# Fitting a helical minibinder to a bacterial rubrerythrin family protein

Target, a bacterial rubrerythrin family protein or one domain of it: MDKDFTLLMEESTNLELNVADLYLLFNSLFPEDSNFWWELALEEKSHAALIRSGKDFFEPKNQFPHDLLADSLQTLKDINSKLNLLIKKYKDTSPSREEAFNIAFKLENSASELHYQNFMSKETSSRIDNIFKQLNKDDKDHAMRICSYMENHGIPLQSKNG

Starting binder, 93 residues: SKKKEKELKKAKKKVKKYLKKLKKQFDKVDKVDDEDGVIDIYEKVMKIYRDARKYTSPEVGKLFEKVYNLADKVIKKLLSKAKKIRKKKKKKQ

Structure prediction before any mutation:
């Protein structure tokens, strides 16, 4: 088993769980949006479960869909570190509703999430790839769902300098 | 609030059905004897877990937690079985 790939899968799992924790915090902070954040949080937990279980079953046979993961361990570590600090900050000093949605939108558009979208869009060539695609087919693009929700609820999208 | 309570009751009923499906998969693990069977159970368990999400809300969160925990239990049992199948196949070669 490749040590670097094992670490990449572990850090990707941590990312999904940390994002889920952030969305559960927003679920508790914003009752008017609670179902929205709950659904996203459970989808992130499902993604983490898929990576973790898929590692155990398919990596020993070299069948795990490597395209599902971001290709930079250091990028994932940096994002996870920032995310842990952000969660600690928000537990002490709650964000505004607008700030919460804009942080989530920026997070979902990060480079580490692009590989997930690319995997879902590619033509499938293996049974295992088809299983992973089938398991995720109803999980619409989170960035688009956040943006659409913001538009429908009058929550402004911030610029890159905001 | 009567509409919300009705929806919650429906969600709880659906989640309980998924728990029953996971228990069936737990028992089926004992009978699996090849890699294709392992993959079949894996796919079914992960699909059940995913489908159960659609009927959850914060109010049914503890019941969904049971779905997660049972799915994890099935996956762990299945992994143990997969290792035995792979070990047996290796000895034949």
């Amino acid at each position: 088993m490749d040590k670097d790939f094992t670490l990449l899968m572990e850090e990707s799992t941590n990312l999904e769980l940390n994002v889920a924790d952030l969305y559960l915090l927003f679920n508790s902070l914003f009752p008017e949006d609670s179902n929205f954040w709950w659904e996203l949080a459970l989808e992130e937990k499902s993604h983490a479960a898929l990576i973790r279980s898929g590692k155990d079953f398919f990596e020993p046979k070299n069948q795990f869909p490597h395209d599902l993961l971001a290709d930079s361990l250091q990028t994932l570590k940096d994002i996870n570190s920032k995310l842990n600090l952000l969660i600690k900050k928000y537990k002490d000093t709650s964000p505004s509703r607008e700030e919460a949605f804009n942080i989530a939108f920026k997070l979902e558009n990060s480079a580490s999430e692009l590989h997930y979208q690319n995997f879902m869009s590619k033509e499938t060539s293996s049974r295992i790839d088809n299983i992973f695609k089938q398991l995720n087919k109803d999980d619409k693009d989170h960035a688009m769902r956040i943006c659409s929700y913001m538009e429908n609820h009058g929550i402004p999208l911030q610029s890159k300098n905001g | 609030s009567k509409k919300k309570e009705k929806e919650l009751k429906k969600a709880k009923k659906k989640v309980k059905k998924y728990l029953k499906k996971l228990k069936k998969q737990f028992d089926k693990v004992d009978k699996v004897d090849d890699e294709d069977g392992v993959i079949d159970i894996y796919e079914k368990v992960m699909k059940i877990y995913r489908d159960a999400r659609k009927y959850t809300s914060p109010e049914v969160g503890k019941l969904f937690e049971k779905v997660y925990n049972l799915a994890d239990k099935v996956i762990k049992k299945l992994l143990s079985k997969a290792k035995k199948i792979r070990k047996k196949k290796k000895k034949k070669q």

The site was mostly helical. Target Leu50, Phe57, Phe58, Ile128, Ile131 and Leu135 formed a hydrophobic surface, with Arg127 and Asp139 offering charges and Trp38 lying toward one end. The binder met it with its second and third helices and the loop between them. Every structure and binding outcome here came from computation, not experiment.

## The second helix and its neighbors

The first mutant changed lysine 47 to arginine and proline 58 to serine. Lys47 had grazed target Leu135, and Pro58 had rested on target Trp38. The binder's predicted hold was essentially unchanged, so the starting design stayed. Both new side chains made only glancing contacts, suggesting that these positions contributed little.

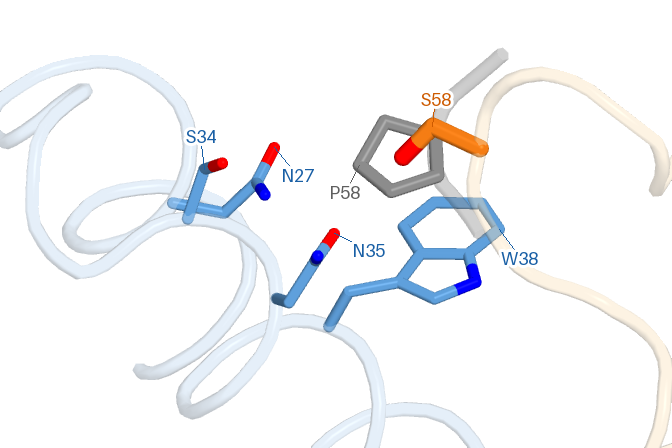
Proline 58 to serine near target Asn27, Ser34 and Trp38, with the old side chain gray, the new one orange and target residues blue. Throughout, dashed lines are the polar contacts of just the one model drawn; some don't hold up in repeat predictions, and the text doesn't count them.

Next came isoleucine 39 to leucine and tyrosine 42 to histidine. Ile39 had packed against target Phe58, Arg127 and Ile128, while Tyr42 had touched target Phe57 and Phe58 and hydrogen-bonded to Ser53. Predicted binding trailed the starting design badly, and no reliable pose emerged. A smaller, more polar ring may have suited this greasy surface poorly, though the leucine could share the blame.

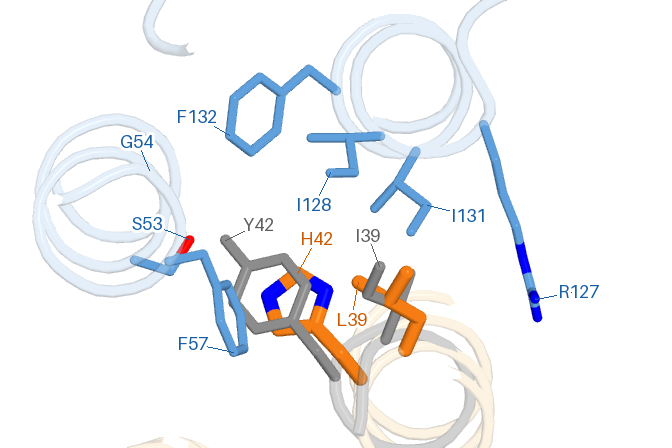
Tyrosine 42 to histidine and isoleucine 39 to leucine, with target Ser53, Phe57, Arg127 and Ile128.

Another mutant combined aspartate 36 to alanine with glutamate 43 to leucine. Asp36 had formed a salt bridge with target Arg127, and Glu43 had leaned on target Ile131. According to the model, the pair decreased binding. The binder could not be placed with confidence, but losing two acids near an arginine was a plausible cause.

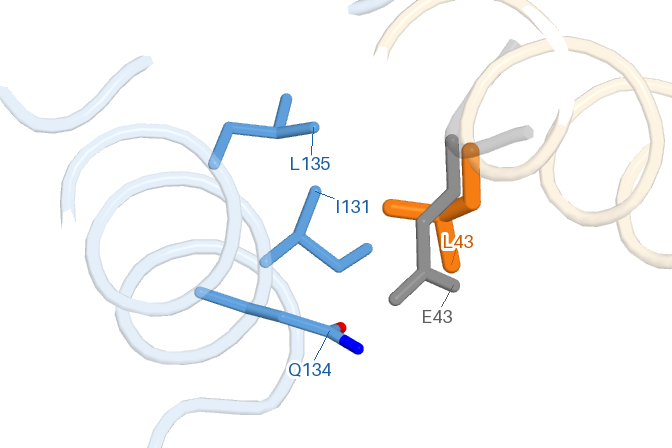
Glutamate 43 to leucine beside target Ile131, Gln134 and Leu135.

Glutamate 35 to tyrosine was tried with arginine 53 to histidine. Glu35 had only brushed target Lys61, whereas Arg53 had packed on target Leu42 and Glu43, hydrogen-bonded to Ser46 and paired with Asp139. The mutant was predicted to be affinity-lowering, again without a trustworthy pose. Histidine, short and mostly neutral, probably could not do all of arginine's jobs.

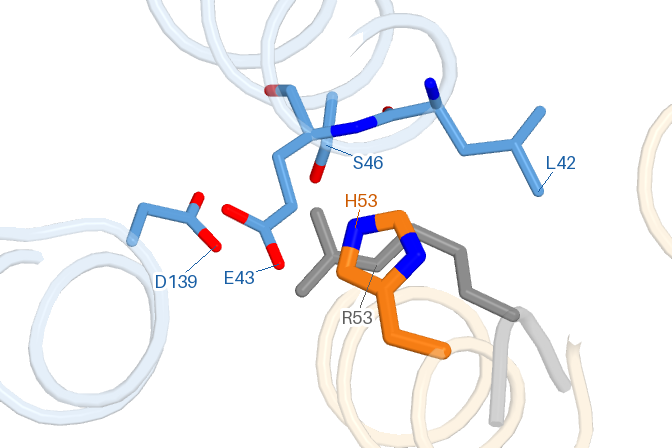
Arginine 53 to histidine among target Leu42, Glu43, Ser46 and Asp139.

Then came tyrosine 42 to phenylalanine, removing the hydroxyl that bonded to target Ser53, and leucine 78 to methionine, replacing a contact with target Phe57. Affinity was estimated to be far lower than the starting design's. With no dependable pose, neither mutation could be singled out.

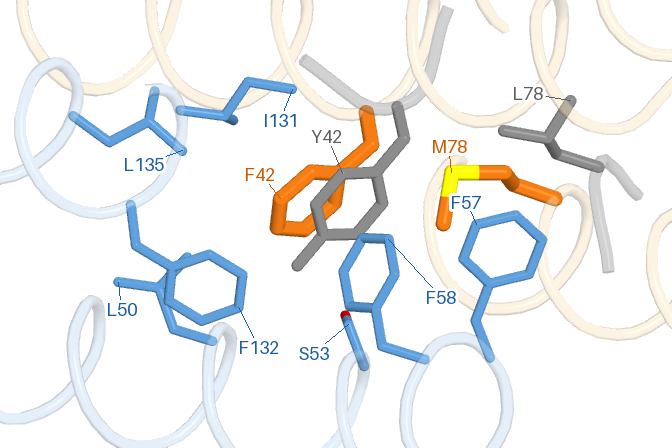
Tyrosine 42 to phenylalanine and leucine 78 to methionine, with target Ser53, Phe57 and Phe58.

## The hydrophobic center and the Phe57 edge

Still on the starting design, methionine 46 to phenylalanine was paired with arginine 50 to lysine. Met46 had lain against target Ala49, Leu50 and Leu135, and Arg50 had touched target Leu135 and hydrogen-bonded to the Gln134 backbone. This binder was predicted to outbind the original by a wide margin, and it became the best design so far.

Phe46 kept methionine's contacts and added target Ser53, while Lys50 preserved arginine's. A broad, rigid ring may have filled the space better, although the two mutations were not separated.

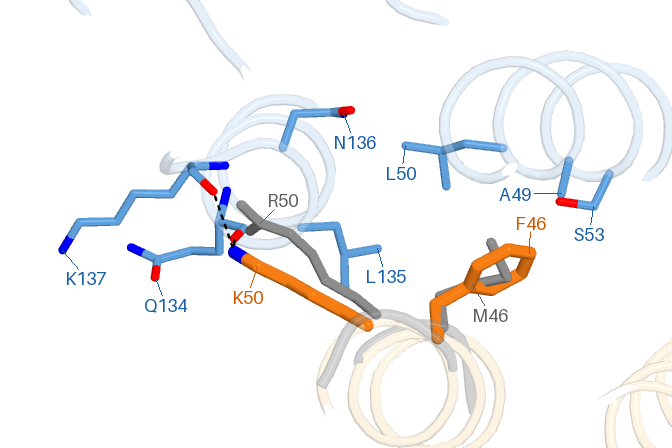
Methionine 46 to phenylalanine and arginine 50 to lysine, with target Ala49, Leu50, Ser53, Gln134 and Leu135.

On that new background, leucine 79 to arginine came with arginine 86 to histidine. Leu79 had packed on target Asp56 and Phe57, and Arg86 had touched target Lys61 and hydrogen-bonded to the Phe57 backbone. The modelled hold was much weaker, and both were dropped. Arg79 gained a salt bridge to target Asp56, but His86 made no lasting contact. The new charge pair apparently could not make up for the lost backbone bond.

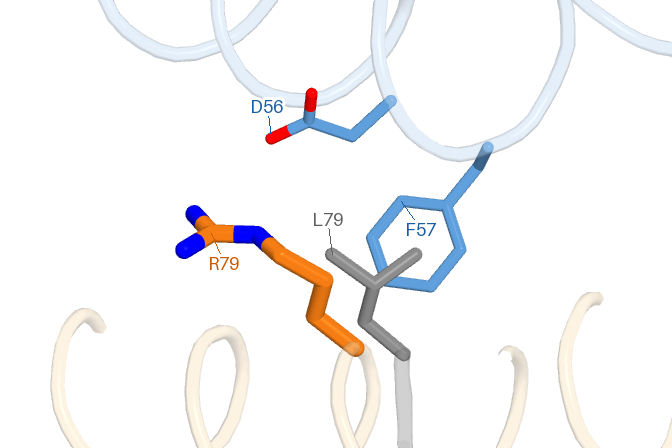
Leucine 79 to arginine beside target Asp56 and Phe57.

The following mutant carried isoleucine 39 to valine and isoleucine 75 to lysine. Ile39 now touched target Arg127 and Ile128, and Ile75 lay on target Phe57. Predicted binding surpassed the best design so far, and both mutations were kept. Val39 regained the contact with target Phe58, while Lys75 merely skimmed the surface. Perhaps the smaller valine let the helix settle more snugly, but the lysine may also have helped.

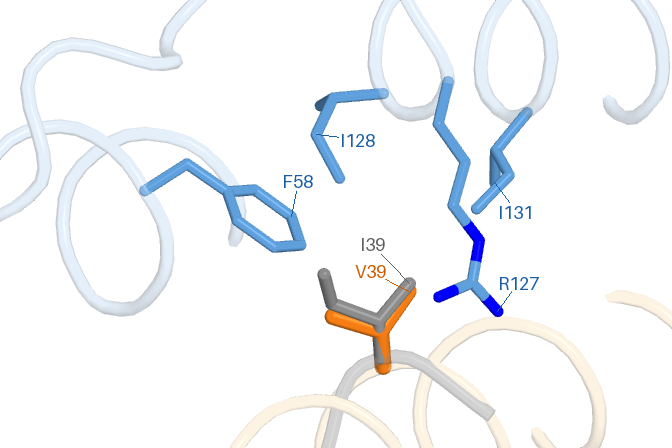
Isoleucine 39 to valine against target Phe58, Arg127 and Ile128.

Tyrosine 42 to phenylalanine then returned, alongside tyrosine 49 to glutamate. Tyr42 had been bonding to target Ser53 and packing on Phe57, Phe58 and Phe132, while Tyr49 had just grazed target Leu42 and Ser46. According to the model, binding increased, making this the best design so far.

Phe42 gave up the hydrogen bond but added target Leu50 and Ile131. Glu49 had no stable partner, and Lys50 gained a bond to the target's Lys137 backbone. Shedding the hydroxyl may have let the ring nestle among hydrophobic neighbors. If so, its earlier poor showing reflected Met78 or the different background.

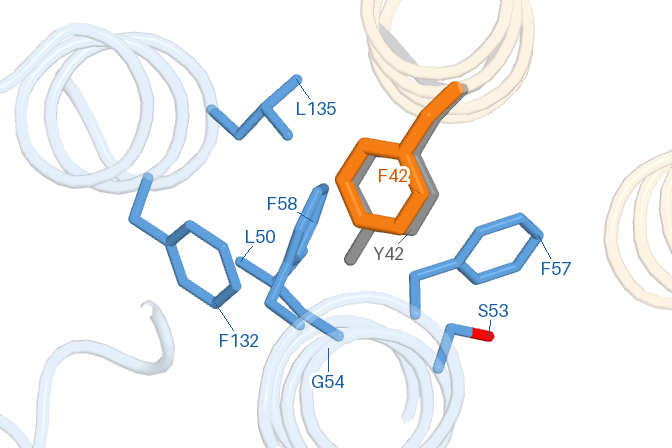
Tyrosine 42 to phenylalanine among target Leu50, Ser53, Phe57, Phe58 and Phe132.

## Polar contacts around the center

Glutamate 43 to glutamine was combined with serine 57 to threonine. Glu43 had packed on target Ile131, and Ser57 had lightly touched target Trp38. The mutant was predicted to be affinity-preserving and was not adopted. Both replacements kept those contacts, suggesting that position 43 did not need a negative charge.

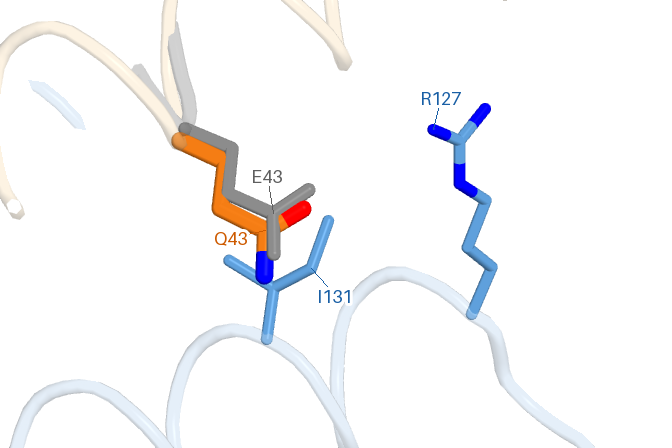
Glutamate 43 to glutamine near target Arg127 and Ile131.

Next were aspartate 36 to glutamine and phenylalanine 42 to tyrosine, altering a salt bridge to target Arg127 and the ring amid the target's phenylalanines. Estimated affinity was lower than that of the best design so far. Gln36 offered target Arg127 only a hydrogen bond, though binder Glu43 picked up a salt bridge to it. Tyr42 recovered its bond to target Ser53 but lost Leu50 and Ile131. This fitted a preference for phenylalanine without isolating it.

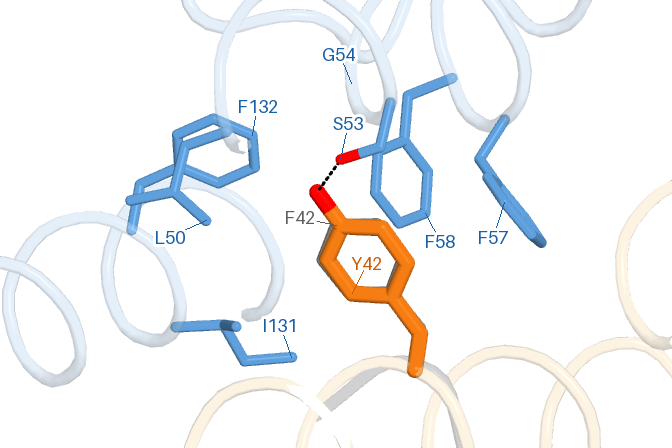
Phenylalanine 42 to tyrosine, with target Leu50, Ser53, Phe57 and Ile131.

Threonine 56 to methionine accompanied arginine 86 to glutamate. Thr56 had rested on target Trp38, and Arg86 had bonded to the target's Phe57 backbone despite the like charge of nearby Lys61. The binder was predicted to underperform the best design so far by a long way.

Met56 shifted to target Leu42, and Glu86 formed a salt bridge with target Lys61. Glutamate cannot donate a hydrogen bond to a backbone carbonyl, however, and Lys50 also lost its backbone bonds. Those losses probably outweighed the better charge match.

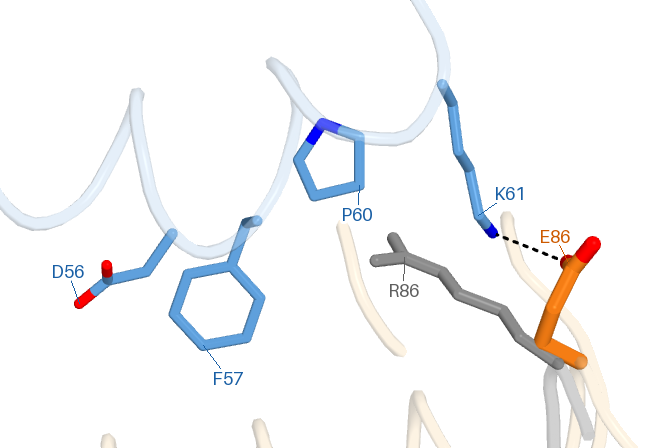
Arginine 86 to glutamate near target Phe57 and Lys61.

## The pocket around position 42

Phenylalanine 42 to leucine was tested with arginine 53 to histidine. Phe42 had spanned target Leu50, Ser53, Phe57, Phe58, Ile131 and Phe132, and Arg53 had linked target Ser46 and Asp139. The predicted hold was much weaker. Binder Leu42 reached only target Phe57 and Phe58, and His53 retained only target Leu42. Both side chains seemed too short for their roles.

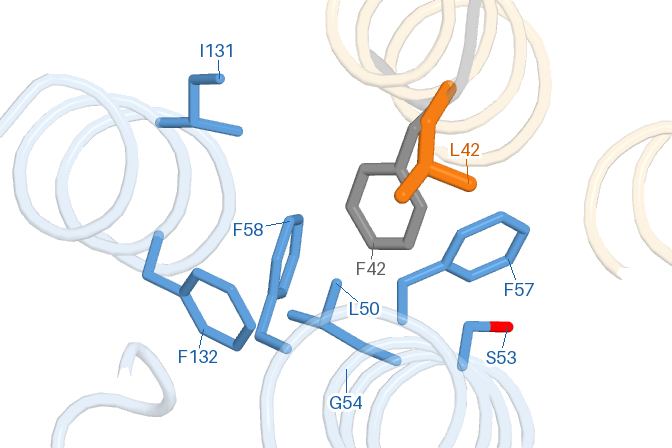
Phenylalanine 42 to leucine, with target Leu50, Phe57, Phe58 and Phe132.

Another mutant took phenylalanine 42 to serine and proline 58 to valine, replacing the pocket's ring and a loop residue that lay on target Ser34 and Trp38. Computed binding fell far behind the best design so far, with no convincing pose. A small polar serine would probably have left the pocket largely empty.

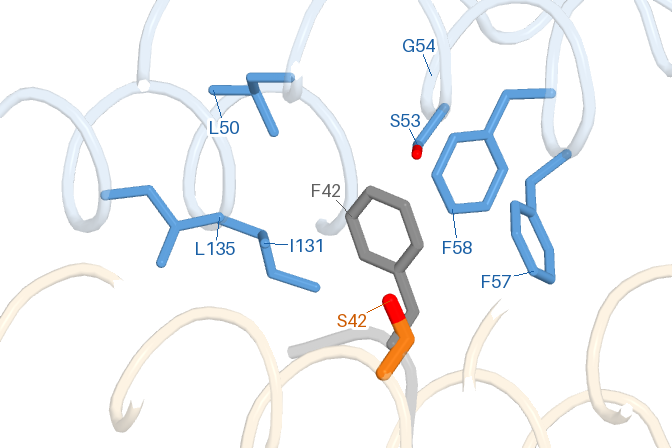
Phenylalanine 42 to serine, laid onto the earlier design's pose, with target Leu50, Phe57 and Phe58.

Phenylalanine 42 to leucine was also paired with lysine 75 to valine, at a position that had only skimmed target Ser53 and Phe57. According to the model, binding decreased sharply. Val75 packed on target Phe57, but binder Leu42 again reached only target Phe57 and Phe58. Seeing the same shrunken footprint with Arg53 intact strengthened the case for a full aromatic ring.

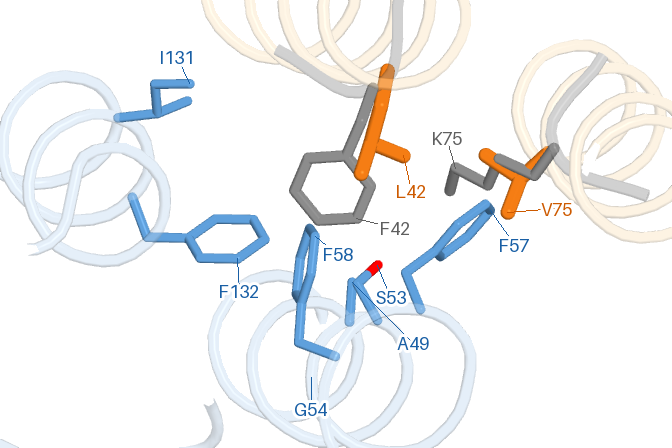
Phenylalanine 42 to leucine and lysine 75 to valine, with target Ser53, Phe57 and Phe58.

## The rim near target Gln134 and Asp139

Glutamate 43 to glutamine, on target Ile131, came with arginine 53 to methionine, at the link to target Ser46 and Asp139. The mutant was predicted to be strongly affinity-lowering. Gln43 added contacts, but Met53 merely packed on target Ser46, and Lys50 traded backbone bonds for a salt bridge to target Asp139. Since Gln43 had been tolerated before, losing the arginine was the likelier cause.

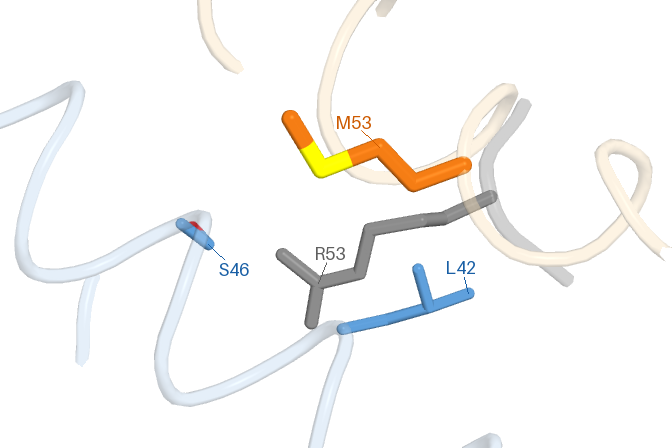
Arginine 53 to methionine near target Leu42 and Ser46, with the old binder laid onto the new pose.

Glutamate 43 to leucine was paired with serine 57 to threonine, changing the residues beside target Ile131 and Trp38, respectively. Estimated affinity was far below that of the best design so far. Leu43 added target Leu135, but Phe46 lost target Ser53 and Lys50 lost its bond to the target's Gln134 backbone. Thr57 had been harmless alongside Gln43, which pointed to the leucine, perhaps because it disturbed its neighbors' fit.

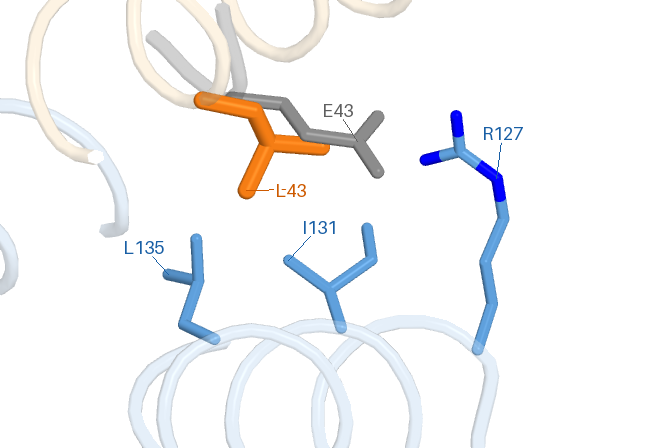
Glutamate 43 to leucine near target Arg127, Ile131 and Leu135.

## What the target asks of a binder

The best design overall carried Val39, Phe42, Phe46, Glu49, Lys50 and Lys75. It was predicted to bind far better than the start, with a confidently modelled interface.

Final binder: SKKKEKELKKAKKKVKKYLKKLKKQFDKVDKVDDEDGVVDIFEKVFKIEKDARKYTSPEVGKLFEKVYNLADKVKKKLLSKAKKIRKKKKKKQ

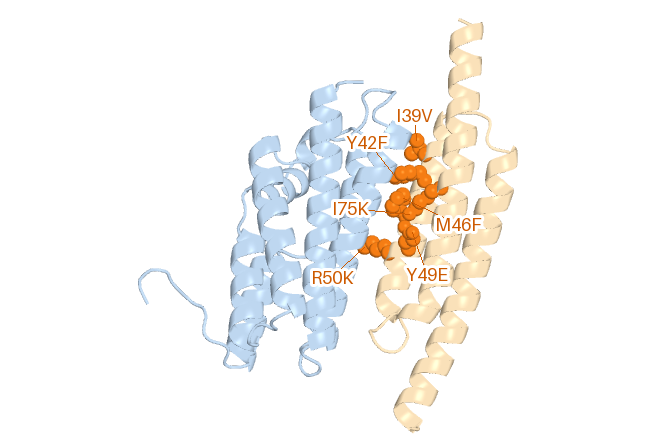
The final complex, with the target pale blue, the binder pale orange and side chains that differ from the start as orange spheres.

The predictions favored a hydrophobic center, with phenylalanines at binder positions 42 and 46 and a compact valine at 39. Around it, they favored long, basic hydrogen-bond donors: Lys50 and Arg86 reaching the target's backbone, and Arg53 joining target Ser46 and Asp139. Binder Asp36 and Asp40 paired with target Arg127, and Leu78 and Leu79 covered target Phe57. Position 43 did best with polar glutamate or glutamine.

Because mutations came in pairs, most single-residue preferences remained inferences. Still, the predictions argued against shrinking the ring at 42, putting leucine at 43, replacing the arginines at 53 and 86, or giving up a backbone hydrogen bond to gain a salt bridge.